User: How can a nanobody grip a surface where methionines and aromatic rings lie among acidic side chains, covering the greasy parts without leaving polar groups unpaired? The target is a Rothia protein with an Activator of Hsp90 ATPase homologue 1/2-like C-terminal domain.

Target: MNFDFDTIALEQVLTFTHDFEATPEALYEAFTSAELLPQWFGPEGFTVPLDTVDIEVREGGPQKFVMVSEENPEFTSPVNGTFHKLVPGELIEGYEAIGVELAETHGMEEGSYFLNRTAFQKIDENTTRVTITQGPMDPAMHEMATAGWKSSFNKLNRILAA

Starting nanobody: QVQLVESGGGLVQPGGSLRLSCAASRSKEVRFDVGWYRQAPGKERESVASHFTGIEDEYADSVKGRFTISRDNAKNTVYLQMNSLKPEDTAVYYCTTLFFGGSLSSWGQGTQVTVSS

Folding the sequences together gives this model.
Amino acid sequence: MNFDFDTIALEQVLTFTHDFEATPEALYEAFTSAELLPQWFGPEGFTVPLDTVDIEVREGGPQKFVMVSEENPEFTSPVNGTFHKLVPGELIEGYEAIGVELAETHGMEEGSYFLNRTAFQKIDENTTRVTITQGPMDPAMHEMATAGWKSSFNKLNRILAA
Amino acid sequence: QVQLVESGGGLVQPGGSLRLSCAASRSKEVRFDVGWYRQAPGKERESVASHFTGIEDEYADSVKGRFTISRDNAKNTVYLQMNSLKPEDTAVYYCTTLFFGGSLSSWGQGTQVTVSS
Repeated sequence: MNFDFDTIALEQVLTFTHDFEATPEALYEAFTSAELLPQWFGPEGFTVPLDTVDIEVREGGPQKFVMVSEENPEFTSPVNGTFHKLVPGELIEGYEAIGVELAETHGMEEGSYFLNRTAFQKIDENTTRVTITQGPMDPAMHEMATAGWKSSFNKLNRILAA
Repeated sequence: QVQLVESGGGLVQPGGSLRLSCAASRSKEVRFDVGWYRQAPGKERESVASHFTGIEDEYADSVKGRFTISRDNAKNTVYLQMNSLKPEDTAVYYCTTLFFGGSLSSWGQGTQVTVSS
């Protein structure tokens, strides 16, 4: 696997930031903990059942879980990721392998990966900036993907305040 | 990963209506959040309408009031109702799951809509 955003065309890379009143360490734990992540991950209206969670916080470990619609529980959205690089309190990199069928259907190369990076930067005594970087992603999708992340972050803010 | 398939396109006169369908190729894993996009010849692909759980449905200014997203949960199908169609609505229309949290979304073949007298 070649984890390198520089090989992805710049317009195909989503990046945005969000500032939290929390420490980098607390945020890193929220993104990696099999106990915490299910409490907040997914836009408003989704839950993550604990029995779908398979997270092992190590290079090559799984980052897998399923978001389930509260209103229509038969509708699900799985995340089938793998951790690539982990630096506690600073960085989470992961990927999802693209299957041969999807690669052929959408003109992507076999063995392609969807890359994810979450970075944590303390910007003052009480504030940590989270930077999300993902790709390849069609530019037409970037605005709605950002909105989905920020909807999920509303839930994260609530558990951090508790 | 779920592949979404668009259908329902066709040739229609200005002022007419069409209903596009977006259905998953595998019914067990359907992402509920869907975006509709379109691409006219020689133009970039643009967002038309979207449904994201917890957020009100959004529409491009050029289609607001004329297009409506709806869903049939029993069929795992999302629809785009297109009313008062104009020649500038002519394009290939695509649906895809909205991208979230590391899940991959991809484009299907699309469905052609042509608005012409």

Expert: At the outset, the binder's CDR3 does much of the covering, with Phe100 among target Phe41, Pro43, Met67 and Trp149, and Leu98 against target Met144. All structures and effects here are computed, and none has been checked by experiment. Numbering runs sequentially along each chain rather than by an antibody scheme, and mutations are always in the binder.

User: The first step is Phe52→His + Thr96→Glu + Leu98→Ile + Gly102→Asn. What happens?

Expert: Predicted binding is weaker, and no reliable pose emerges. Phe52 and Leu98 originally touch target Met144, and Thr96 touches target Met141. Polar groups may suit these methionines poorly, though no mutation is tested alone. The starting design stays.

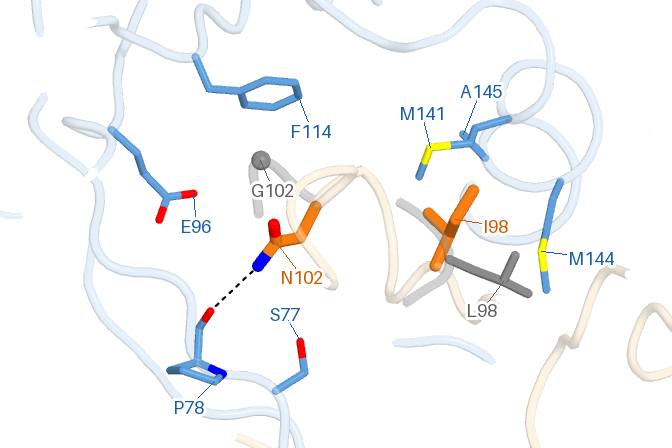
Gly102→Asn and Leu98→Ile near target Phe114 and Met144, with old side chains gray, new ones orange and target residues blue. Throughout, dashed lines are the polar contacts of just the one model drawn; only those that persist from model to model count as bonds in the text.

User: What about Val30→Pro + Leu98→Phe + Phe99→Arg + Gly101→Pro?

Expert: The predicted effect is strongly positive, making this the current lead. The pose shifts, and Pro101 fits against target Phe41, Val79 and Trp149, which glycine only grazed, while its backbone hydrogen-bonds to target Gln134. Phe98 adds target Ala145 to its Met144 contact. Arg99 trades a largely greasy patch for a salt bridge with target Glu96 and a hydrogen bond to target Pro78's backbone. Position 30 loses its contacts. Fuller packing and a stiffer loop plausibly help, but the credit belongs to the group.

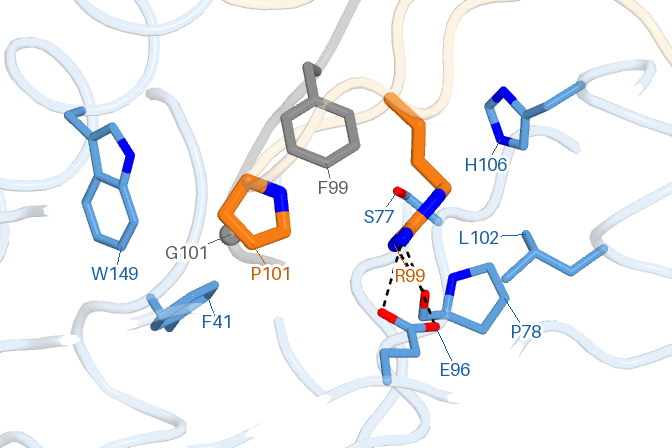
Gly101→Pro and Phe99→Arg with target Phe41, Glu96 and Trp149.

User: From there, Phe32→Arg + Pro101→Glu + Ser103→Arg + Ser106→Arg?

Expert: Predicted binding is much weaker, with no dependable pose. Of the four new charges, Glu101 looks especially awkward, since it replaces a ring nestled against the target's aromatics.

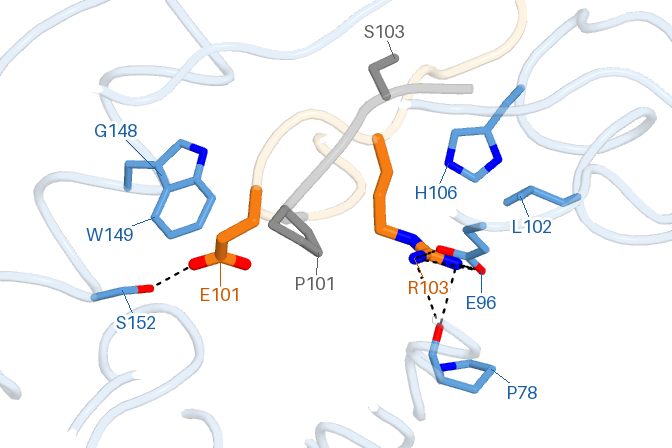
Pro101→Glu and Ser103→Arg with target Glu96, His106 and Trp149.

User: And Phe98→Trp + Arg99→Asn + Phe100→Ile + Ser105→Thr?

Expert: This has a large negative predicted effect, and the binder's placement is uncertain. Arg99's salt bridge is given up and both neighbouring phenylalanines change shape, so the loop may no longer fit.

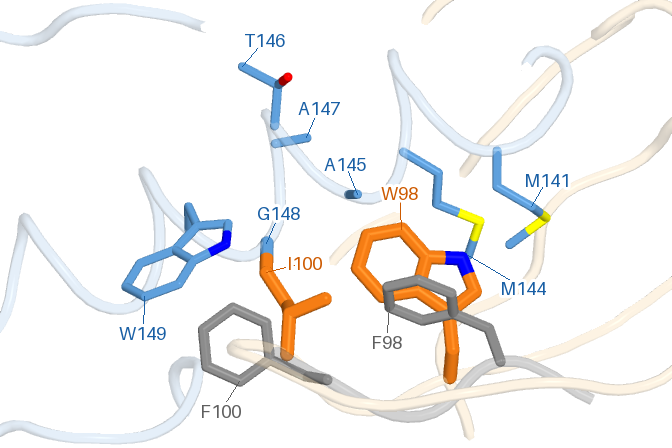
Phe100→Ile and Phe98→Trp with target Met144, Gly148 and Trp149.

User: How does Arg31→Thr + Thr53→Leu + Ile55→Gly + Gly102→Ser fare?

Expert: Predicted binding is about the same, so the current lead stays. In a shifted pose, position 31 leaves target Asn72 and position 55 leaves target Ala147 and Gly148, while Leu53 keeps target Phe46. New contacts elsewhere may offset the losses.

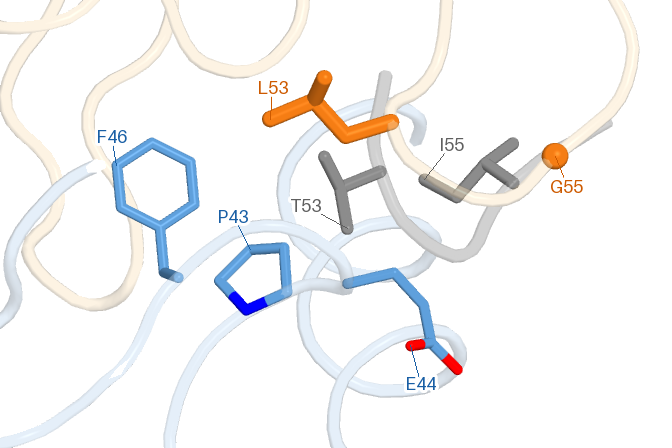
Thr53→Leu and Ile55→Gly near target Pro43 and Phe46, with the old binder overlaid on the new pose.

User: What does Phe52→Tyr + Arg99→Phe + Ser105→Ile do?

Expert: It makes predicted binding far weaker and leaves the pose unresolved. Phe99 cannot make arginine's polar links to target Glu96 and Pro78, and Tyr52 adds a hydroxyl to a ring that lay against target Met144. Either could contribute.

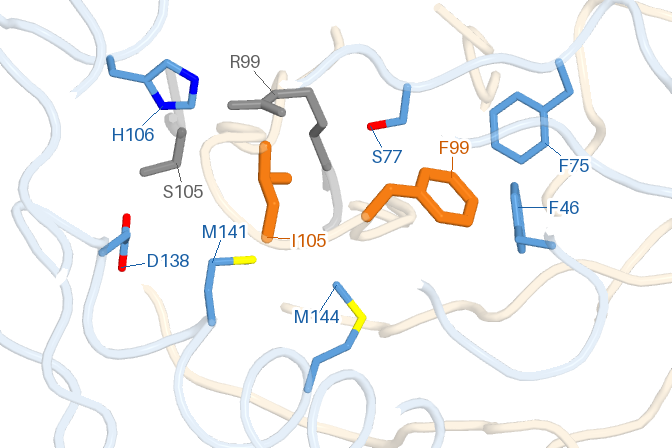
Arg99→Phe and Ser105→Ile with target Phe75, His106 and Met141.

User: Suppose we take Arg26→Tyr + Asp33→Met + Thr53→Tyr + Ser105→Ile.

Expert: The predicted effect is negative. Met33 moves from target Phe75 to Met144, Tyr53 adds target Ser69 and Phe75, and Ile105 settles against target Asp138 and Met141. Tyr26 stays unengaged. However, binder Arg45 loses its salt bridge to target Asp138, so the extra packing may come at a price.

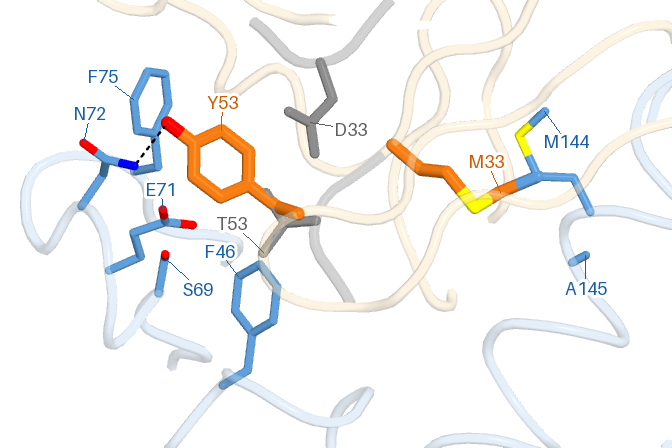
Thr53→Tyr and Asp33→Met with target Phe46, Phe75 and Met144.

User: And Asp33→Ile + Phe52→Ile + Thr53→Lys + Arg99→Lys?

Expert: Predicted binding is essentially unchanged, and the current lead holds. The pose moves: Ile33 reaches target Met144, Ile52 leaves it for Ala147, and Lys53 swaps target Phe46 for Glu44 and Gly45. Lys99 keeps the hydrogen bond to target Pro78 without the salt bridge, suggesting that bridge is dispensable.

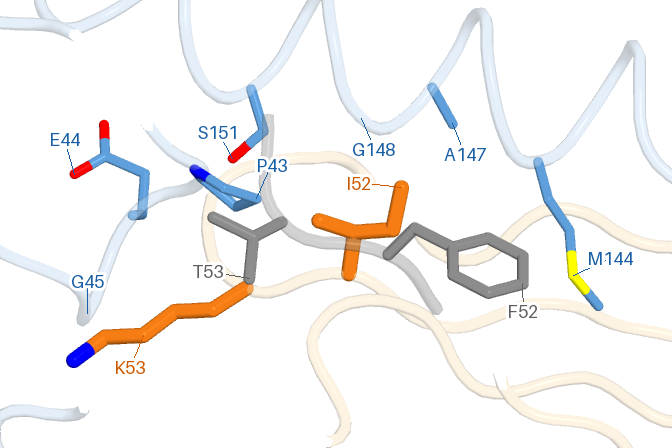
Thr53→Lys and Phe52→Ile with target Glu44, Met144 and Ala147, the old binder overlaid on the new pose.

User: What comes of Ser105→Arg + Ser106→Thr?

Expert: Much weaker predicted binding. Arg105 lies against target Met141, which serine only brushed, and position 106 exchanges a hydrogen bond to target Gly107's backbone for contact with target Thr105. A charge beside methionine and the lost bond are both plausible costs.

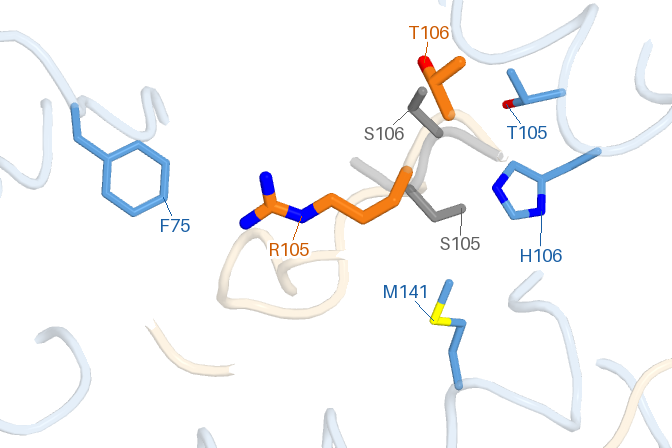
Ser106→Thr and Ser105→Arg with target Thr105, His106 and Met141, the old binder overlaid on the new pose.

User: How about Phe98→Arg + Pro101→Leu?

Expert: The predicted effect is sharply negative, with no trustworthy pose. Arginine brings charge to the position facing target Met144 and Ala145, while leucine, though hydrophobic, lacks proline's compact, constraining ring.

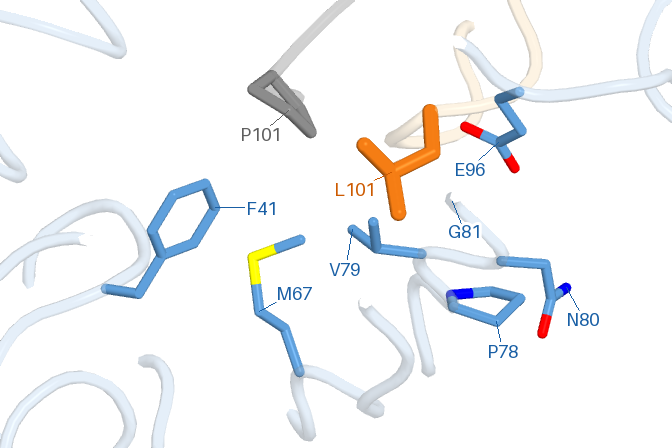
Pro101→Leu near target Phe41 and Val79, with the variant overlaid on the earlier pose.

User: And Gly54→Ile + Phe100→His + Leu104→Phe + Ser105→Trp?

Expert: Predicted binding is far weaker, and the pose is in doubt. Histidine is probably too polar for Phe100's pocket, but the other mutations all add bulk, including at Gly54, whose backbone bonds to target Ser151 in the current lead.

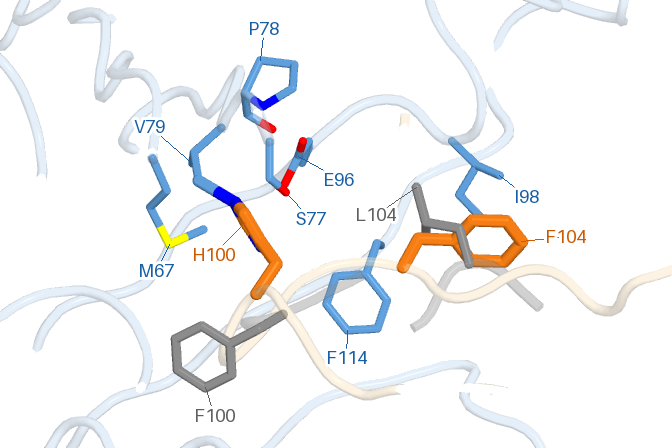
Phe100→His and Leu104→Phe with target Met67, Ile98 and Phe114.

User: What follows from Ser50→Asn + Ile55→His + Phe98→Trp + Pro101→Gln?

Expert: A large negative predicted effect, without a credible pose. Positions 50 and 98 both face target Met144, where larger side chains may crowd, and positions 55 and 101 exchange nonpolar packing groups for polar ones.

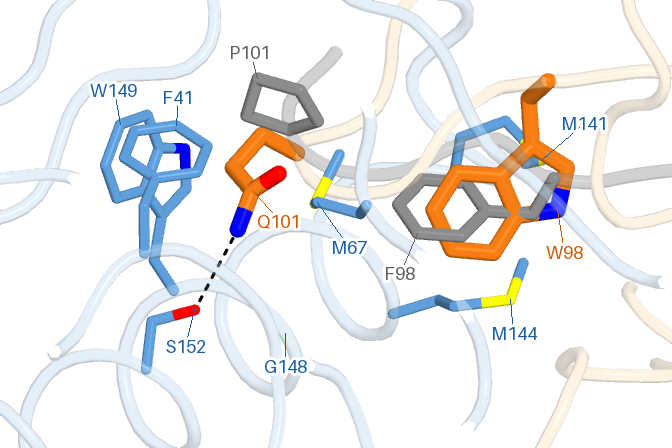
Pro101→Gln and Phe98→Trp with target Phe41, Met144 and Trp149.

User: What about Gly102→Ser + Ser103→Gly?

Expert: Predicted binding is stronger, and this becomes the current lead. Ser102 now rests on target Phe114, which glycine only skimmed, while position 103 remains at the fringe. Binder Tyr37 gains a hydrogen bond to target Ala140's backbone. Gly102→Ser also appeared in a neutral step, so moving the flexible glycine along the loop may matter too.

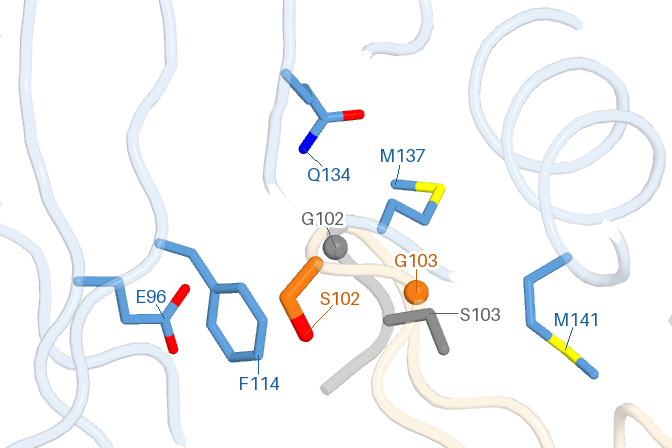
Gly102→Ser and Ser103→Gly with target Phe114, Met137 and Met141.

User: Then Phe32→Gly + Thr53→Ser?

Expert: The predicted effect is neutral, and the current lead is kept. Gly32 gives up most of the ring's contact with target Asn72 and Phe75, while Ser53 still meets target Phe46. That edge seems to contribute little.

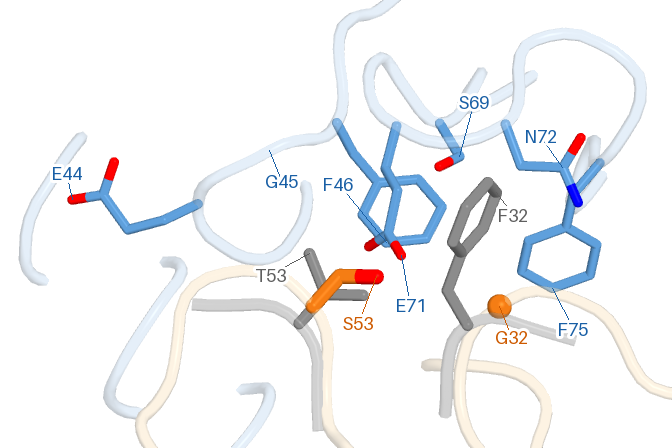
Thr53→Ser and Phe32→Gly with target Phe46, Asn72 and Phe75.

User: How does Arg31→Thr + Val34→Ser + Phe52→Leu turn out?

Expert: Predicted binding is much stronger, so this is now the current lead. Leu52 keeps target Met144 but drops Pro43, Ala147 and Gly148. Ser34 just reaches target Met144, and position 31 has no lasting contact before or after. Binder Asn73 gains a hydrogen bond to target Asn72. Smaller side chains may let the binder seat better, but the contacts do not explain a gain this large.

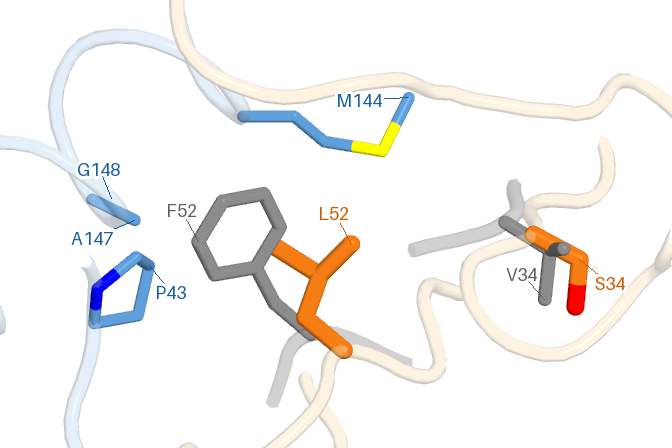
Phe52→Leu and Val34→Ser with target Pro43, Met144 and Gly148.

User: And Gly54→Leu + Leu104→Phe + Ser105→Thr?

Expert: The predicted effect is strongly negative. Leu54 gains packing against target Glu44 and Gly45, Phe104 adds target Ile98, Met108 and Phe114, and Thr105 retains serine's contacts. Binder Val2 loses its backbone hydrogen bond to target Thr105. The added bulk may push the binder off its best fit, though the contacts leave the cause unclear.

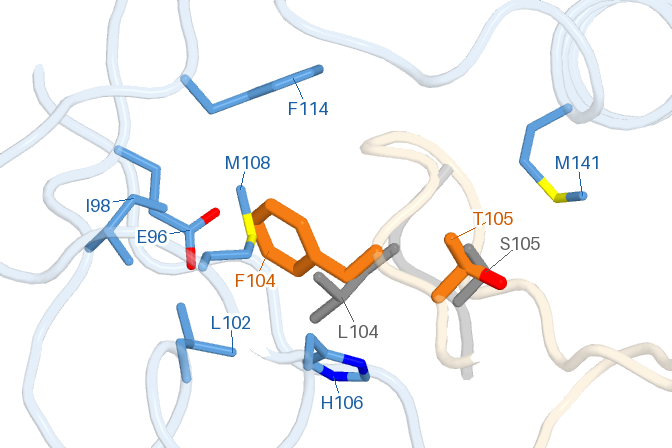
Leu104→Phe and Ser105→Thr with target His106, Phe114 and Met141.

User: What does Arg26→Asp + Gly54→Leu + Thr96→Lys + Phe100→Asp give?

Expert: Far weaker predicted binding and no convincing pose. Asp100 would place a charge in the target's nonpolar pocket, and Lys96 another beside target Met141. Both are probably costly to bury.

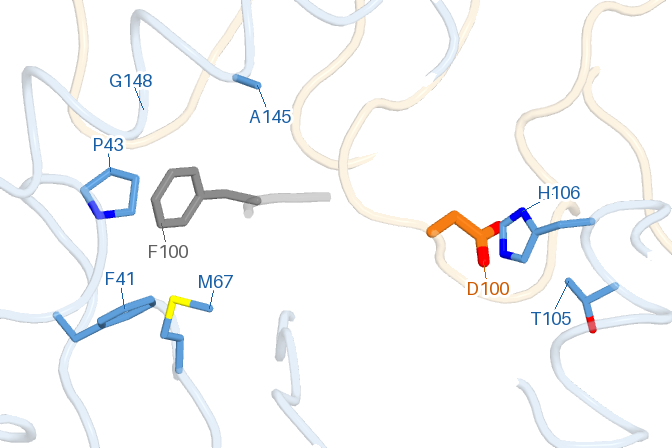
Phe100→Asp near target Phe41, Pro43 and Met67, with the variant overlaid on the earlier pose.

User: Which design comes out best overall?

Expert: The one carrying Val30→Pro + Arg31→Thr + Val34→Ser + Phe52→Leu + Leu98→Phe + Phe99→Arg + Gly101→Pro + Gly102→Ser + Ser103→Gly. Its predicted binding is far stronger than at the start, and its modelled interface is confident.

Final nanobody: QVQLVESGGGLVQPGGSLRLSCAASRSKEPTFDSGWYRQAPGKERESVASHLTGIEDEYADSVKGRFTISRDNAKNTVYLQMNSLKPEDTAVYYCTTFRFPSGLSSWGQGTQVTVSS

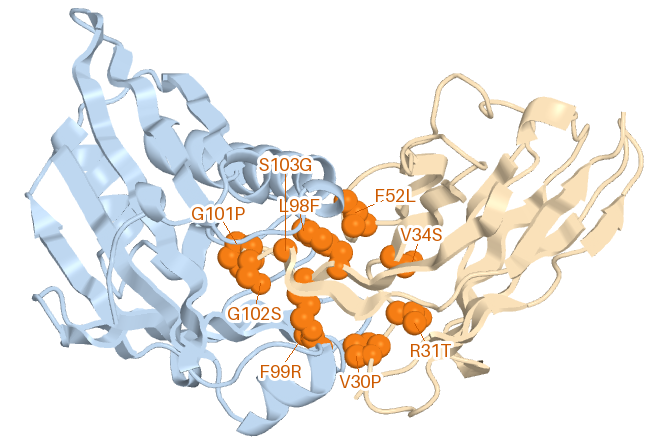
The whole final complex, with the target pale blue, the binder pale orange and side chains that differ from the start as orange spheres.

User: So what does this target want from a binder?

Expert: The predictions favor a closely fitted hydrophobic CDR3 core: Phe100 among target Phe41, Met67 and Trp149, Pro101 against target Val79 and Trp149, and Phe98 on target Met141, Met144 and Ala145. Position 99 appears to suit a long basic side chain that can hydrogen-bond to the target's backbone.

Around that core they favor modest sizes: Leu52 on target Met144, Ser102 on target Phe114 followed by Gly103, and Leu104, Ser105 and Ser106 beside target His106. Binder positions 32 and 53 look more forgiving.

They disfavor charged or more polar replacements at binder positions 96, 98, 100 and 101, and added bulk at 54, 104 and 105, even when it brings more contacts. Because the mutations always come in groups, each of these preferences remains an inference.